Substitutions in an antibody against a Cry22Aa Ig-like domain protein

The starting design is an antibody Fv, a heavy and a light variable domain, set against a pesticidal crystal protein Cry22Aa Ig-like domain-containing protein from unclassified Bacteroidota. Nothing here is measured: all structures and outcomes are computed predictions.

Target sequence: MKHCFNSFLGCLIVCLMISCNKTEDPSDTIQPFITMKGDNPVWIRVGEAYTEPGAHAWDVNELGDTISISNMLTIDNNVNTDIIGGYRVIYNVKDASGNEAKPVVRNVYVNIF

Starting design: VH: EVKLEESGGGLVQPGGSMKLSCAASGFSNTKGVMDWVRQSPEKGLEWVAEIRQKTSDDAIHYAESVKGRFTVSRDDSKSSVYLQMNSLRAEDTGIYYCSGILFGYWGQGTLVTVSA VL: QVVLTQSPGIMSASPGEKVTITCSASSSVDEIYWFQQKPGTSPKLWIYSEFPFFSGVPARFRGSGSGTSYSLTISRMEAEDAATYYCQQREYDSSTFGGGTKLEIK

The predicted pose of the binder on its target:
Amino acid sequence: MKHCFNSFLGCLIVCLMISCNKTEDPSDTIQPFITMKGDNPVWIRVGEAYTEPGAHAWDVNELGDTISISNMLTIDNNVNTDIIGGYRVIYNVKDASGNEAKPVVRNVYVNIF
Amino acid sequence: EVKLEESGGGLVQPGGSMKLSCAASGFSNTKGVMDWVRQSPEKGLEWVAEIRQKTSDDAIHYAESVKGRFTVSRDDSKSSVYLQMNSLRAEDTGIYYCSGILFGYWGQGTLVTVSA
Amino acid sequence: QVVLTQSPGIMSASPGEKVTITCSASSSVDEIYWFQQKPGTSPKLWIYSEFPFFSGVPARFRGSGSGTSYSLTISRMEAEDAATYYCQQREYDSSTFGGGTKLEIK
């Protein structure tokens, strides 16, 4: 019941079940969550290309179903591979009910390694 | 080469204020993340604050232990980052480092002593 | 916030010994960074995730682990490896360090 909604990690593990047609508030009080694709951190040699690996965004309804909301994902990517620096790529999502995920960050190093 | 230099440390009484400076060269402050980290024998390394480049709404973050008392700022024309520390406490005593390029480079540190 | 607990607090190793330093997180983290600090100097980013951060970090250093359990391994101790090592985790709005492990040469 209430336990499966206490943790995003817990709900993710349990929510491989695709069932339950309980009519509850969508996303209820559960925040959506984001899973990054690819490595974190990432290092890029100055002058090499950075291809943003992306992320998946997920919502969990009252029935325990995990639903993709990746189309609502926003990515703030200011990586400049011509300039030595440390960059944070920031991933955000807000579900249809207005609940915001905890932002997720990829650390990108651009250096002469 | 990347270089960072902290300054402004010294002795201050509890409840006092102090402003630290970090001069950076060899990389773009306006494009990079800068952090303040402090170190004491009692607590080891402790992250204090982060200031990001101007392209993010969440540009500044603080450790809970300093929130409301410390303010980070930067002046891109001087390639500098600052830490304004108010309402200082004995537990704020330590060596304060600025760090750039996601903790990849650190200054030499400046000592802050909060003592009656 | 995530608490990192390093073990041991202090240890000694002879040249050529394998050294393992552990870092336990109070909740799961995606990656751990390692710093080396020698007396009178600033910390240096040593290992990011599993690998040396820069070419000056000897290949004998490796990071490993996942979830809540991470370690730094030196495959063969050298005298210059005597230092204090800190682990770090990073979140979008905060960061925490472990308490440190002082590694001494026998």

Numbering is sequential along each chain. Antibody residues are marked heavy or light, and all others belong to the target.

The Fv sits across several target strands and neighboring loops. Heavy Glu50 forms a salt bridge with Arg88, while heavy Leu102 lies among Gly86, Arg88, Asn107 and Tyr109. Light Tyr48 covers Pro41 and Trp43, light Tyr92 rests against Pro103 and Val105, and light Glu91 pairs with Lys102. Each mutant is compared with the template, the best design up to that point.

What does heavy E50L do, given that the glutamate in CDR-H2 is salt-bridged to Arg88?

Result: It is predicted to destabilize the complex severely, and the mutant cannot be placed reliably on the target. Leucine has no charge to offer Arg88, and losing the glutamate may also expose the repulsion between Arg88 and nearby heavy Arg52.

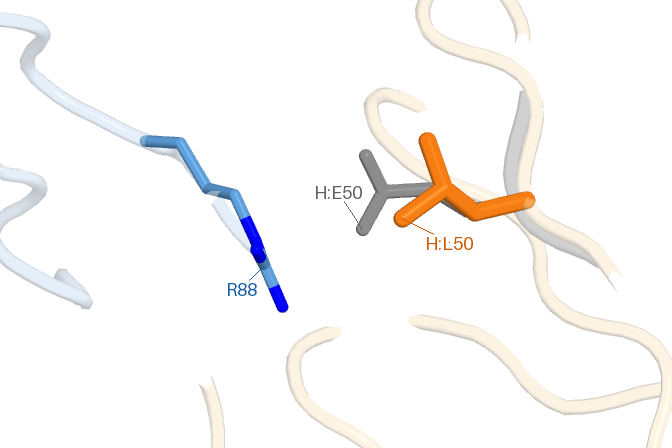
Heavy E50L overlaid on the template's pose near Arg88, with the old side chain gray, the new one orange and target residues blue. Throughout, dashed lines are the polar contacts of just the one model drawn; the text follows the consensus of the predictions, so the two can differ.

Heavy Thr55, in CDR-H2, grazes Asp76 and Asn78. How does heavy T55Y fare?

Result: Predicted binding is essentially unchanged, and the template stays. The tyrosine finds no lasting partner, which suggests that this position is too peripheral for a larger ring to help.

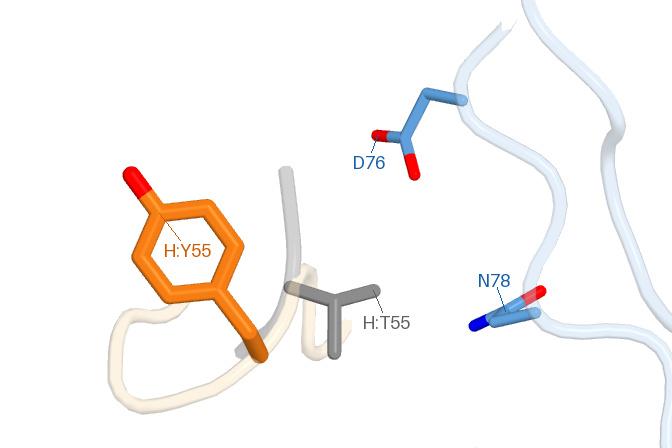
Heavy T55Y with Asp76 and Asn78.

Light Phe53, in CDR-L2, lies against Tyr109. What follows from light F53W?

Result: The substitution is predicted to weaken binding. Tryptophan meets Phe113 instead of Tyr109, and heavy Arg52 gains contact with Ile90. The bulkier ring probably fits poorly beside Tyr109, and its new partner does not appear to compensate.

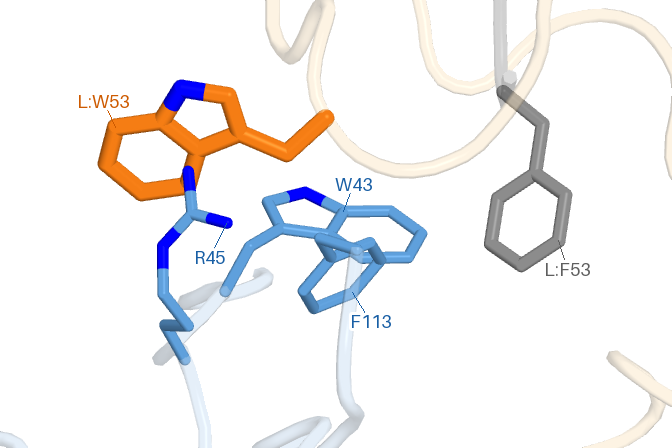
Light F53W with Trp43, Arg45 and Phe113, the template overlaid on the mutant's pose.

Heavy Leu102, in CDR-H3, contacts Gly86, Arg88, Asn107 and Tyr109, and its backbone hydrogen-bonds to Tyr109. What is the effect of heavy L102M?

Result: The predicted effect is strongly negative, with no trustworthy binding arrangement left. Both residues are hydrophobic, so shape is the likely issue: branched leucine may fill this central site in a way that slender, flexible methionine cannot.

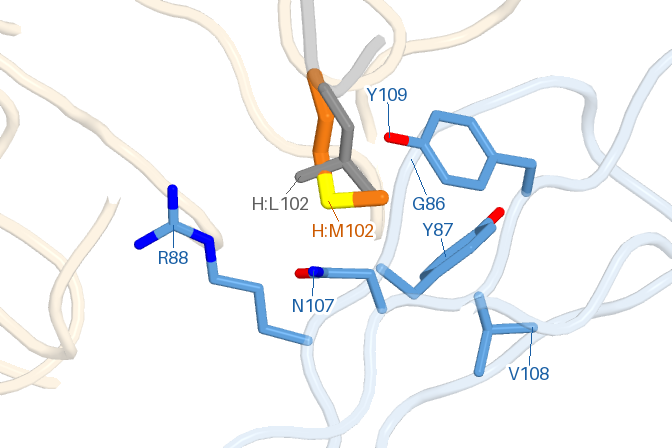
Heavy L102M among Gly86, Arg88, Asn107 and Tyr109.

Its neighbor, heavy Phe103, has no consistent contact with the target. What happens with heavy F103I?

Result: It is predicted to be highly damaging, and the mutant's position on the target becomes uncertain. Target contacts do not explain this. The ring may support CDR-H3 or the pairing of the two chains from within.

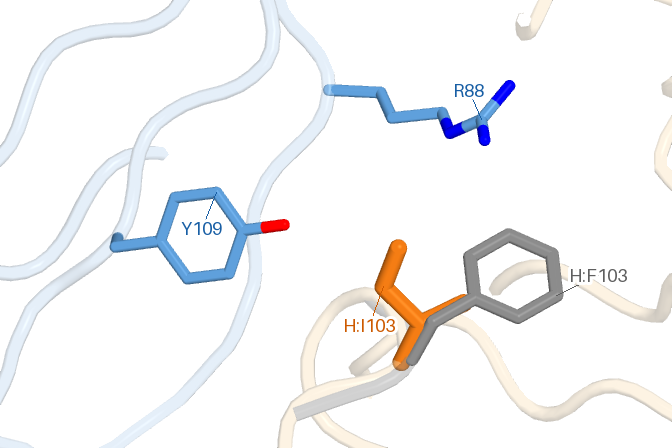
Heavy F103I overlaid on the template's pose, with Arg88 and Tyr109.

Light Phe54, in CDR-L2, just brushes Phe113. How does light F54P compare?

Result: It is predicted to stabilize the complex, and the mutant becomes the template. Proline nestles against Trp43 and Phe113, and light Ser55 now reaches Phe113 too. Proline rings often sit well on aromatic faces, and the restricted backbone may also steady this loop.

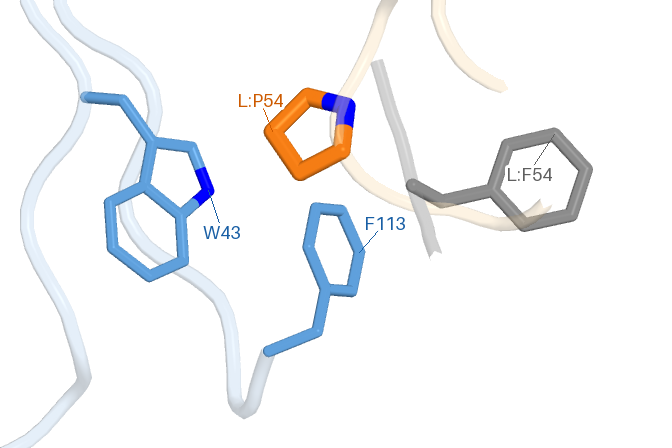
Light F54P with Trp43 and Phe113.

In the template, heavy Phe27 rests against Ile84, heavy Arg52 lies near the like charge of Arg88, and light Tyr33 contacts Pro41 and hydrogen-bonds to Asn107. What comes of heavy F27I + heavy R52W + light Y33M?

Result: Predicted binding is weaker. Heavy Trp52 lies against Arg88 and Ile90, but heavy Ile27 only skims Ile83 and light Met33 loses hold of the target. The Fv shifts, breaking the hydrogen bonds from heavy Tyr105 to Asn111 and from light Glu31 to Asn40, while light Tyr48 replaces light Leu45 against Tyr109. These losses may outweigh any relief of repulsion, though no single substitution can be blamed.

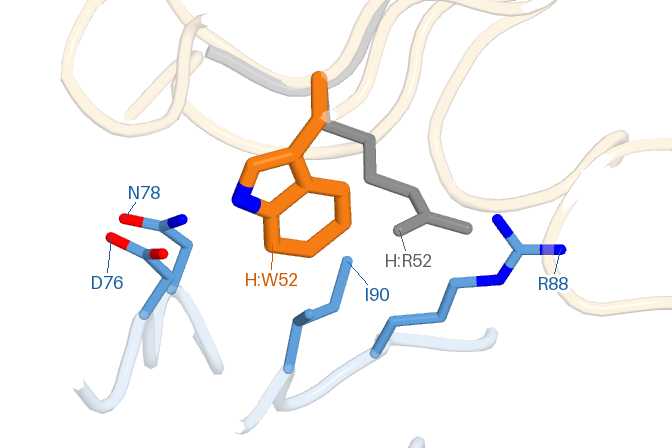
Heavy R52W with Asp76, Asn78, Arg88 and Ile90, the template overlaid on the mutant's pose.

Light Tyr92, in CDR-L3, covers Ile90, Pro103 and Val105. What does light Y92L do?

Result: It is predicted to weaken binding greatly. Leucine touches the same residues, so the contacts alone give no explanation. A broad, flat ring may simply cover this hydrophobic patch better.

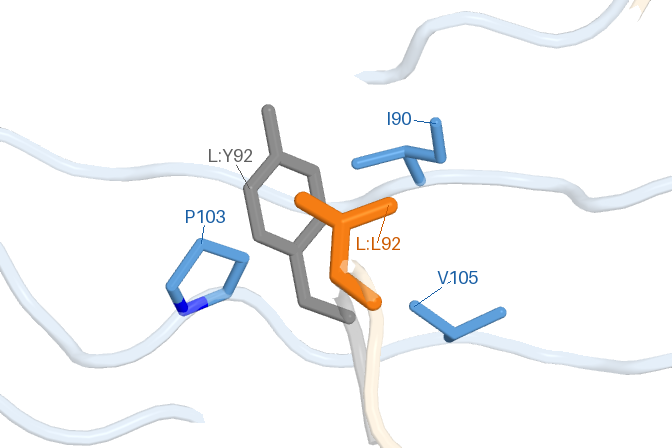
Light Y92L with Ile90, Pro103 and Val105.

Heavy Gly32 is in faint contact with Gly86. Heavy Val33 shares a backbone hydrogen bond with Gly86 and leans on Arg88, and heavy Ser56 has no regular partner. How does heavy G32Q + V33I + S56R fare?

Result: The combination is predicted to be advantageous and joins light F54P in the template. Heavy Gln32 hydrogen-bonds to the Gly86 backbone, heavy Ile33 contacts Tyr87 as well as Arg88, and heavy Arg56 grazes Asp76. The backbone bond at heavy position 33 is gone, as is the contact of heavy Phe27 with Ile84. Fuller coverage of the Gly86 to Arg88 strand is a plausible reason, but the credit belongs to the group.

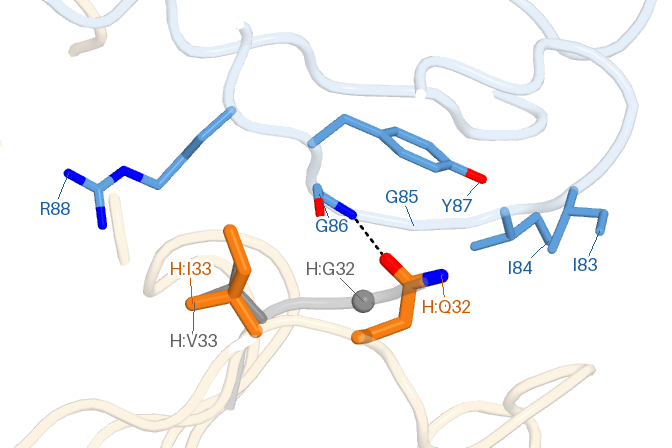
Heavy G32Q + V33I beside the target stretch from Ile83 to Arg88.

Heavy Asp57, in CDR-H2, does not regularly touch the target. What is the effect of heavy D57N?

Result: Predicted binding is much weaker. Asparagine makes no stable contact either, yet the Fv shifts. Heavy Gln32 leaves Gly86 for Tyr87 and the Asn78 backbone, heavy Arg52 meets Ile90, and heavy Leu102 loses Asn107 and its hydrogen bond to Tyr109. The aspartate may act indirectly, organizing the loop or balancing its positive charges.

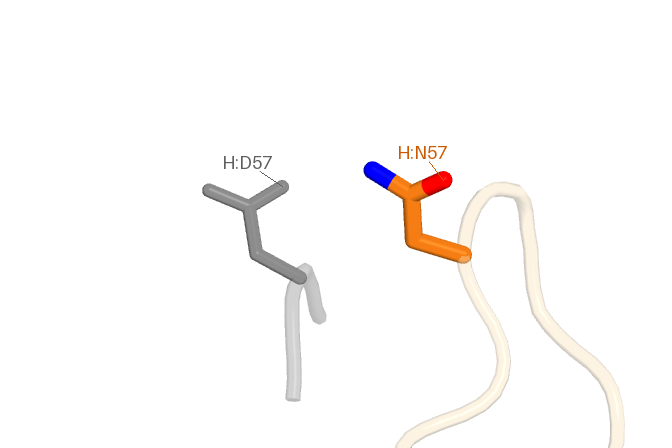
Heavy D57N, with the template overlaid on the mutant's pose and no target residue close enough to draw.

Heavy Gln53, in the same loop, hydrogen-bonds to Asn78. What follows from heavy Q53N?

Result: It is predicted to destabilize the complex markedly. Asparagine keeps the amide but is one carbon shorter, apparently too short for the bond, and merely brushes Asn78, Gly86 and Tyr87. Light Leu45 and light Phe53 also lose Tyr109. New contacts of heavy Ile33 with Gly86, heavy Ile101 with Tyr109 and light Phe53 with Trp43 do not seem to make up for this.

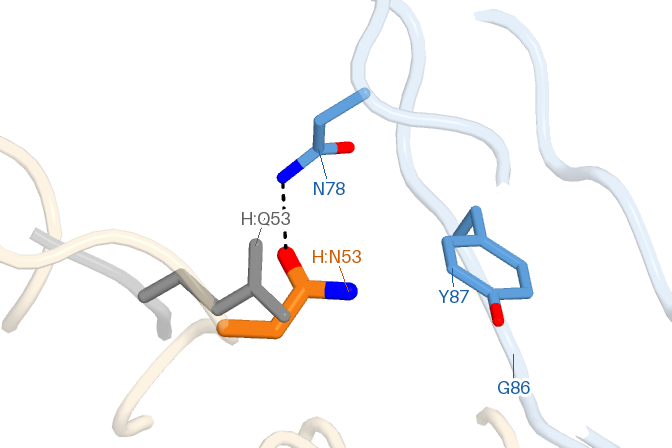
Heavy Q53N with Asn78, Gly86 and Tyr87.

In the current template, light Tyr92 has a backbone hydrogen bond to Arg88 besides covering Ile90, Pro103 and Val105. What does light Y92L do in this setting?

Result: The predicted effect is again negative, though less severe. Leucine keeps the hydrophobic partners, but the bond to Arg88 disappears. The ring may help position the CDR-L3 backbone as well as cover the patch.

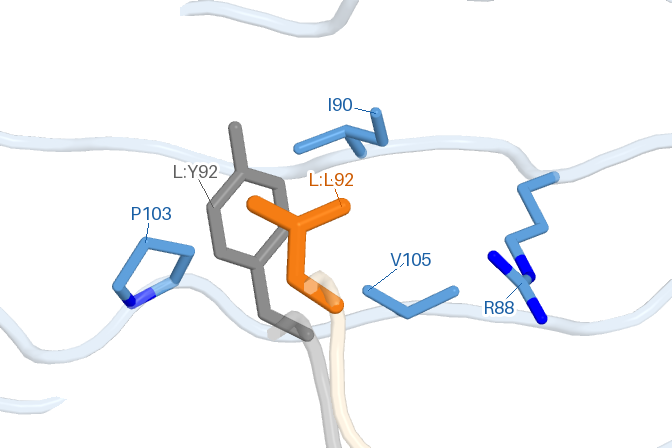
Light Y92L with Arg88, Ile90, Pro103 and Val105.

Heavy Lys31 has no fixed partner, light Glu31 hydrogen-bonds to Asn40, and light Tyr92 has the contacts just described. What comes of heavy K31Y + light E31V + light Y92L?

Result: The set is predicted to be tolerated, with no clear gain, so the template stays. Heavy Tyr31 remains unengaged, light Val31 rests against Asn40 without a hydrogen bond, and light Leu92 keeps the patch but again lacks the Arg88 bond. Heavy Arg56 now touches and hydrogen-bonds to Asn78, and heavy Leu102 reaches Tyr87. Since light Y92L alone is unfavorable, the other substitutions appear to offset it, though their shares cannot be separated.

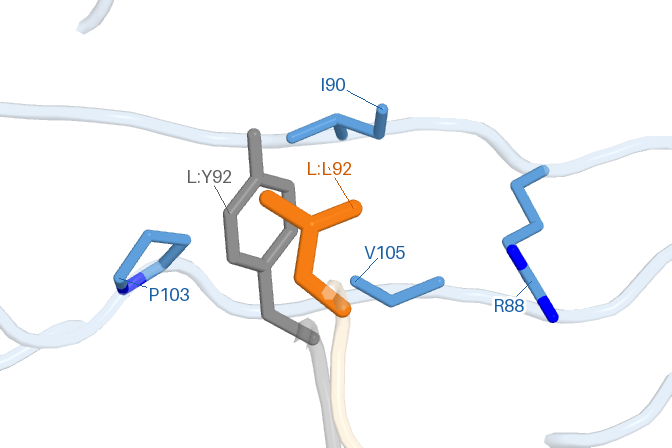
Light Y92L in the triple mutant, with Arg88, Ile90, Pro103 and Val105.

Heavy Ser28, in CDR-H1, makes glancing contact with Ile83. How does heavy S28D compare?

Result: Predicted binding stays about level, and the serine is kept. Aspartate finds no partner, while heavy Arg56 picks up Asn78 and heavy Leu102 picks up Tyr87. This position probably contributes little to the interface.

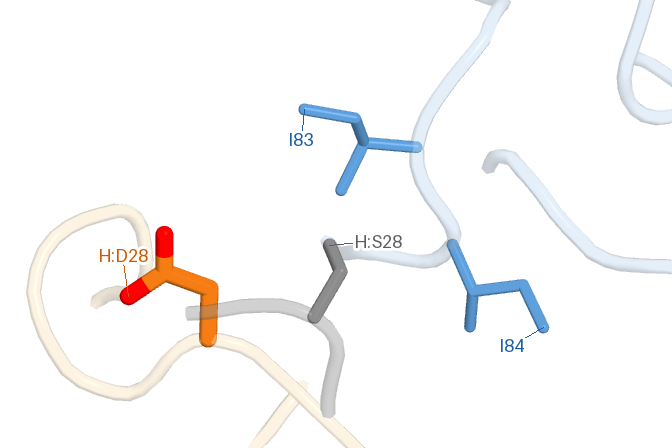
Heavy S28D with Ile83 and Ile84.

Light Asp93, in CDR-L3, only just reaches Arg88. What happens with light D93Y?

Result: It is predicted to be very damaging, even though tyrosine gains contact with Ile90 and Pro103. The aspartate may offer useful negative charge near Arg88, or the added ring may crowd the patch that light Tyr92 already occupies.

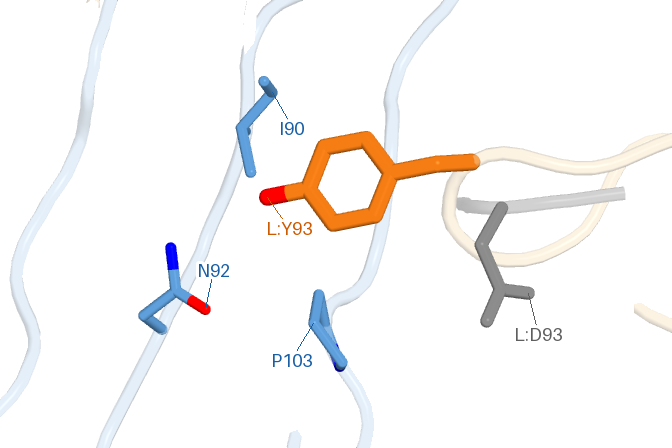
Light D93Y with Ile90, Asn92 and Pro103.

Light Glu31, in CDR-L1, hydrogen-bonds to Asn40. What is the effect of light E31H?

Result: The predicted effect is neutral, and the template stands. Histidine bonds to the Asn40 backbone and lies against Pro41. Together with the valine in the earlier triple mutant, this suggests that a negative charge is not required here.

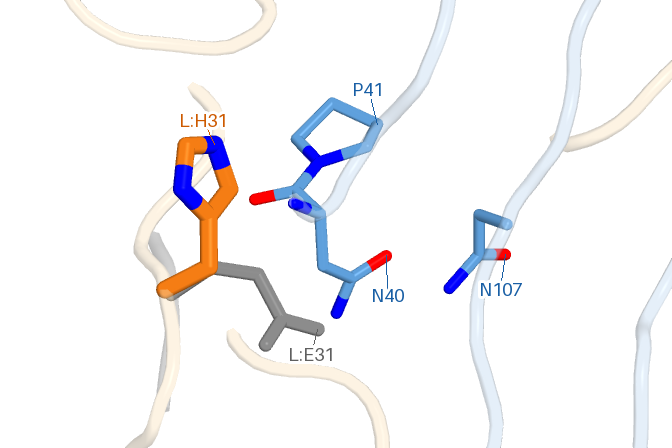
Light E31H with Asn40, Pro41 and Asn107.

Heavy Ile101, in CDR-H3, sits against Gly85. What does heavy I101V do?

Result: It is predicted to weaken binding. Valine still touches Gly85, so no lost partner accounts for the outcome. Glycine has no side chain, and isoleucine's extra carbon may fill the space above it more snugly.

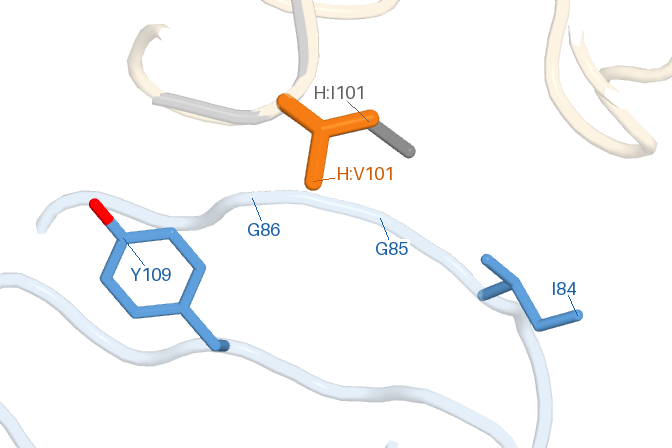
Heavy I101V with Ile84, Gly85, Gly86 and Tyr109.

The best design overall carries light F54P and heavy G32Q + V33I + S56R. Its predicted binding is much stronger than that of the starting design, although the modelled interface is only moderately certain.

Final design: VH: EVKLEESGGGLVQPGGSMKLSCAASGFSNTKQIMDWVRQSPEKGLEWVAEIRQKTRDDAIHYAESVKGRFTVSRDDSKSSVYLQMNSLRAEDTGIYYCSGILFGYWGQGTLVTVSA VL: QVVLTQSPGIMSASPGEKVTITCSASSSVDEIYWFQQKPGTSPKLWIYSEFPFPSGVPARFRGSGSGTSYSLTISRMEAEDAATYYCQQREYDSSTFGGGTKLEIK

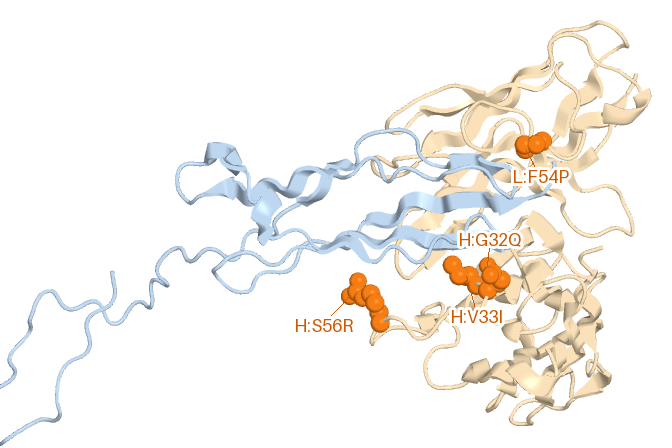
The whole final complex, with the target pale blue, the antibody pale orange and the side chains that differ from the start as orange spheres.

What does this target want from a binder? The predictions favor a close fit around Gly85 to Arg88 and Tyr109: branched hydrophobic side chains at heavy Ile101 and heavy Leu102, an acid at heavy Glu50 to meet Arg88, and an amide at heavy Gln53 long enough to reach Asn78. Heavy Gln32 and Ile33 extend this coverage, though they are supported only as a group with heavy Arg56. On the light chain, the predictions favor Phe53 against Tyr109, compact Pro54 against Trp43, and aromatic Tyr92 over Ile90, Pro103 and Val105.

They disfavor shortening or reshaping these fitted side chains, even conservatively, and adding bulk at light position 53. They also favor keeping heavy Phe103, heavy Asp57 and light Asp93, despite little or no direct contact with the target. Heavy positions 28 and 55 and light position 31 accept the changes tried, but with no predicted gain in binding.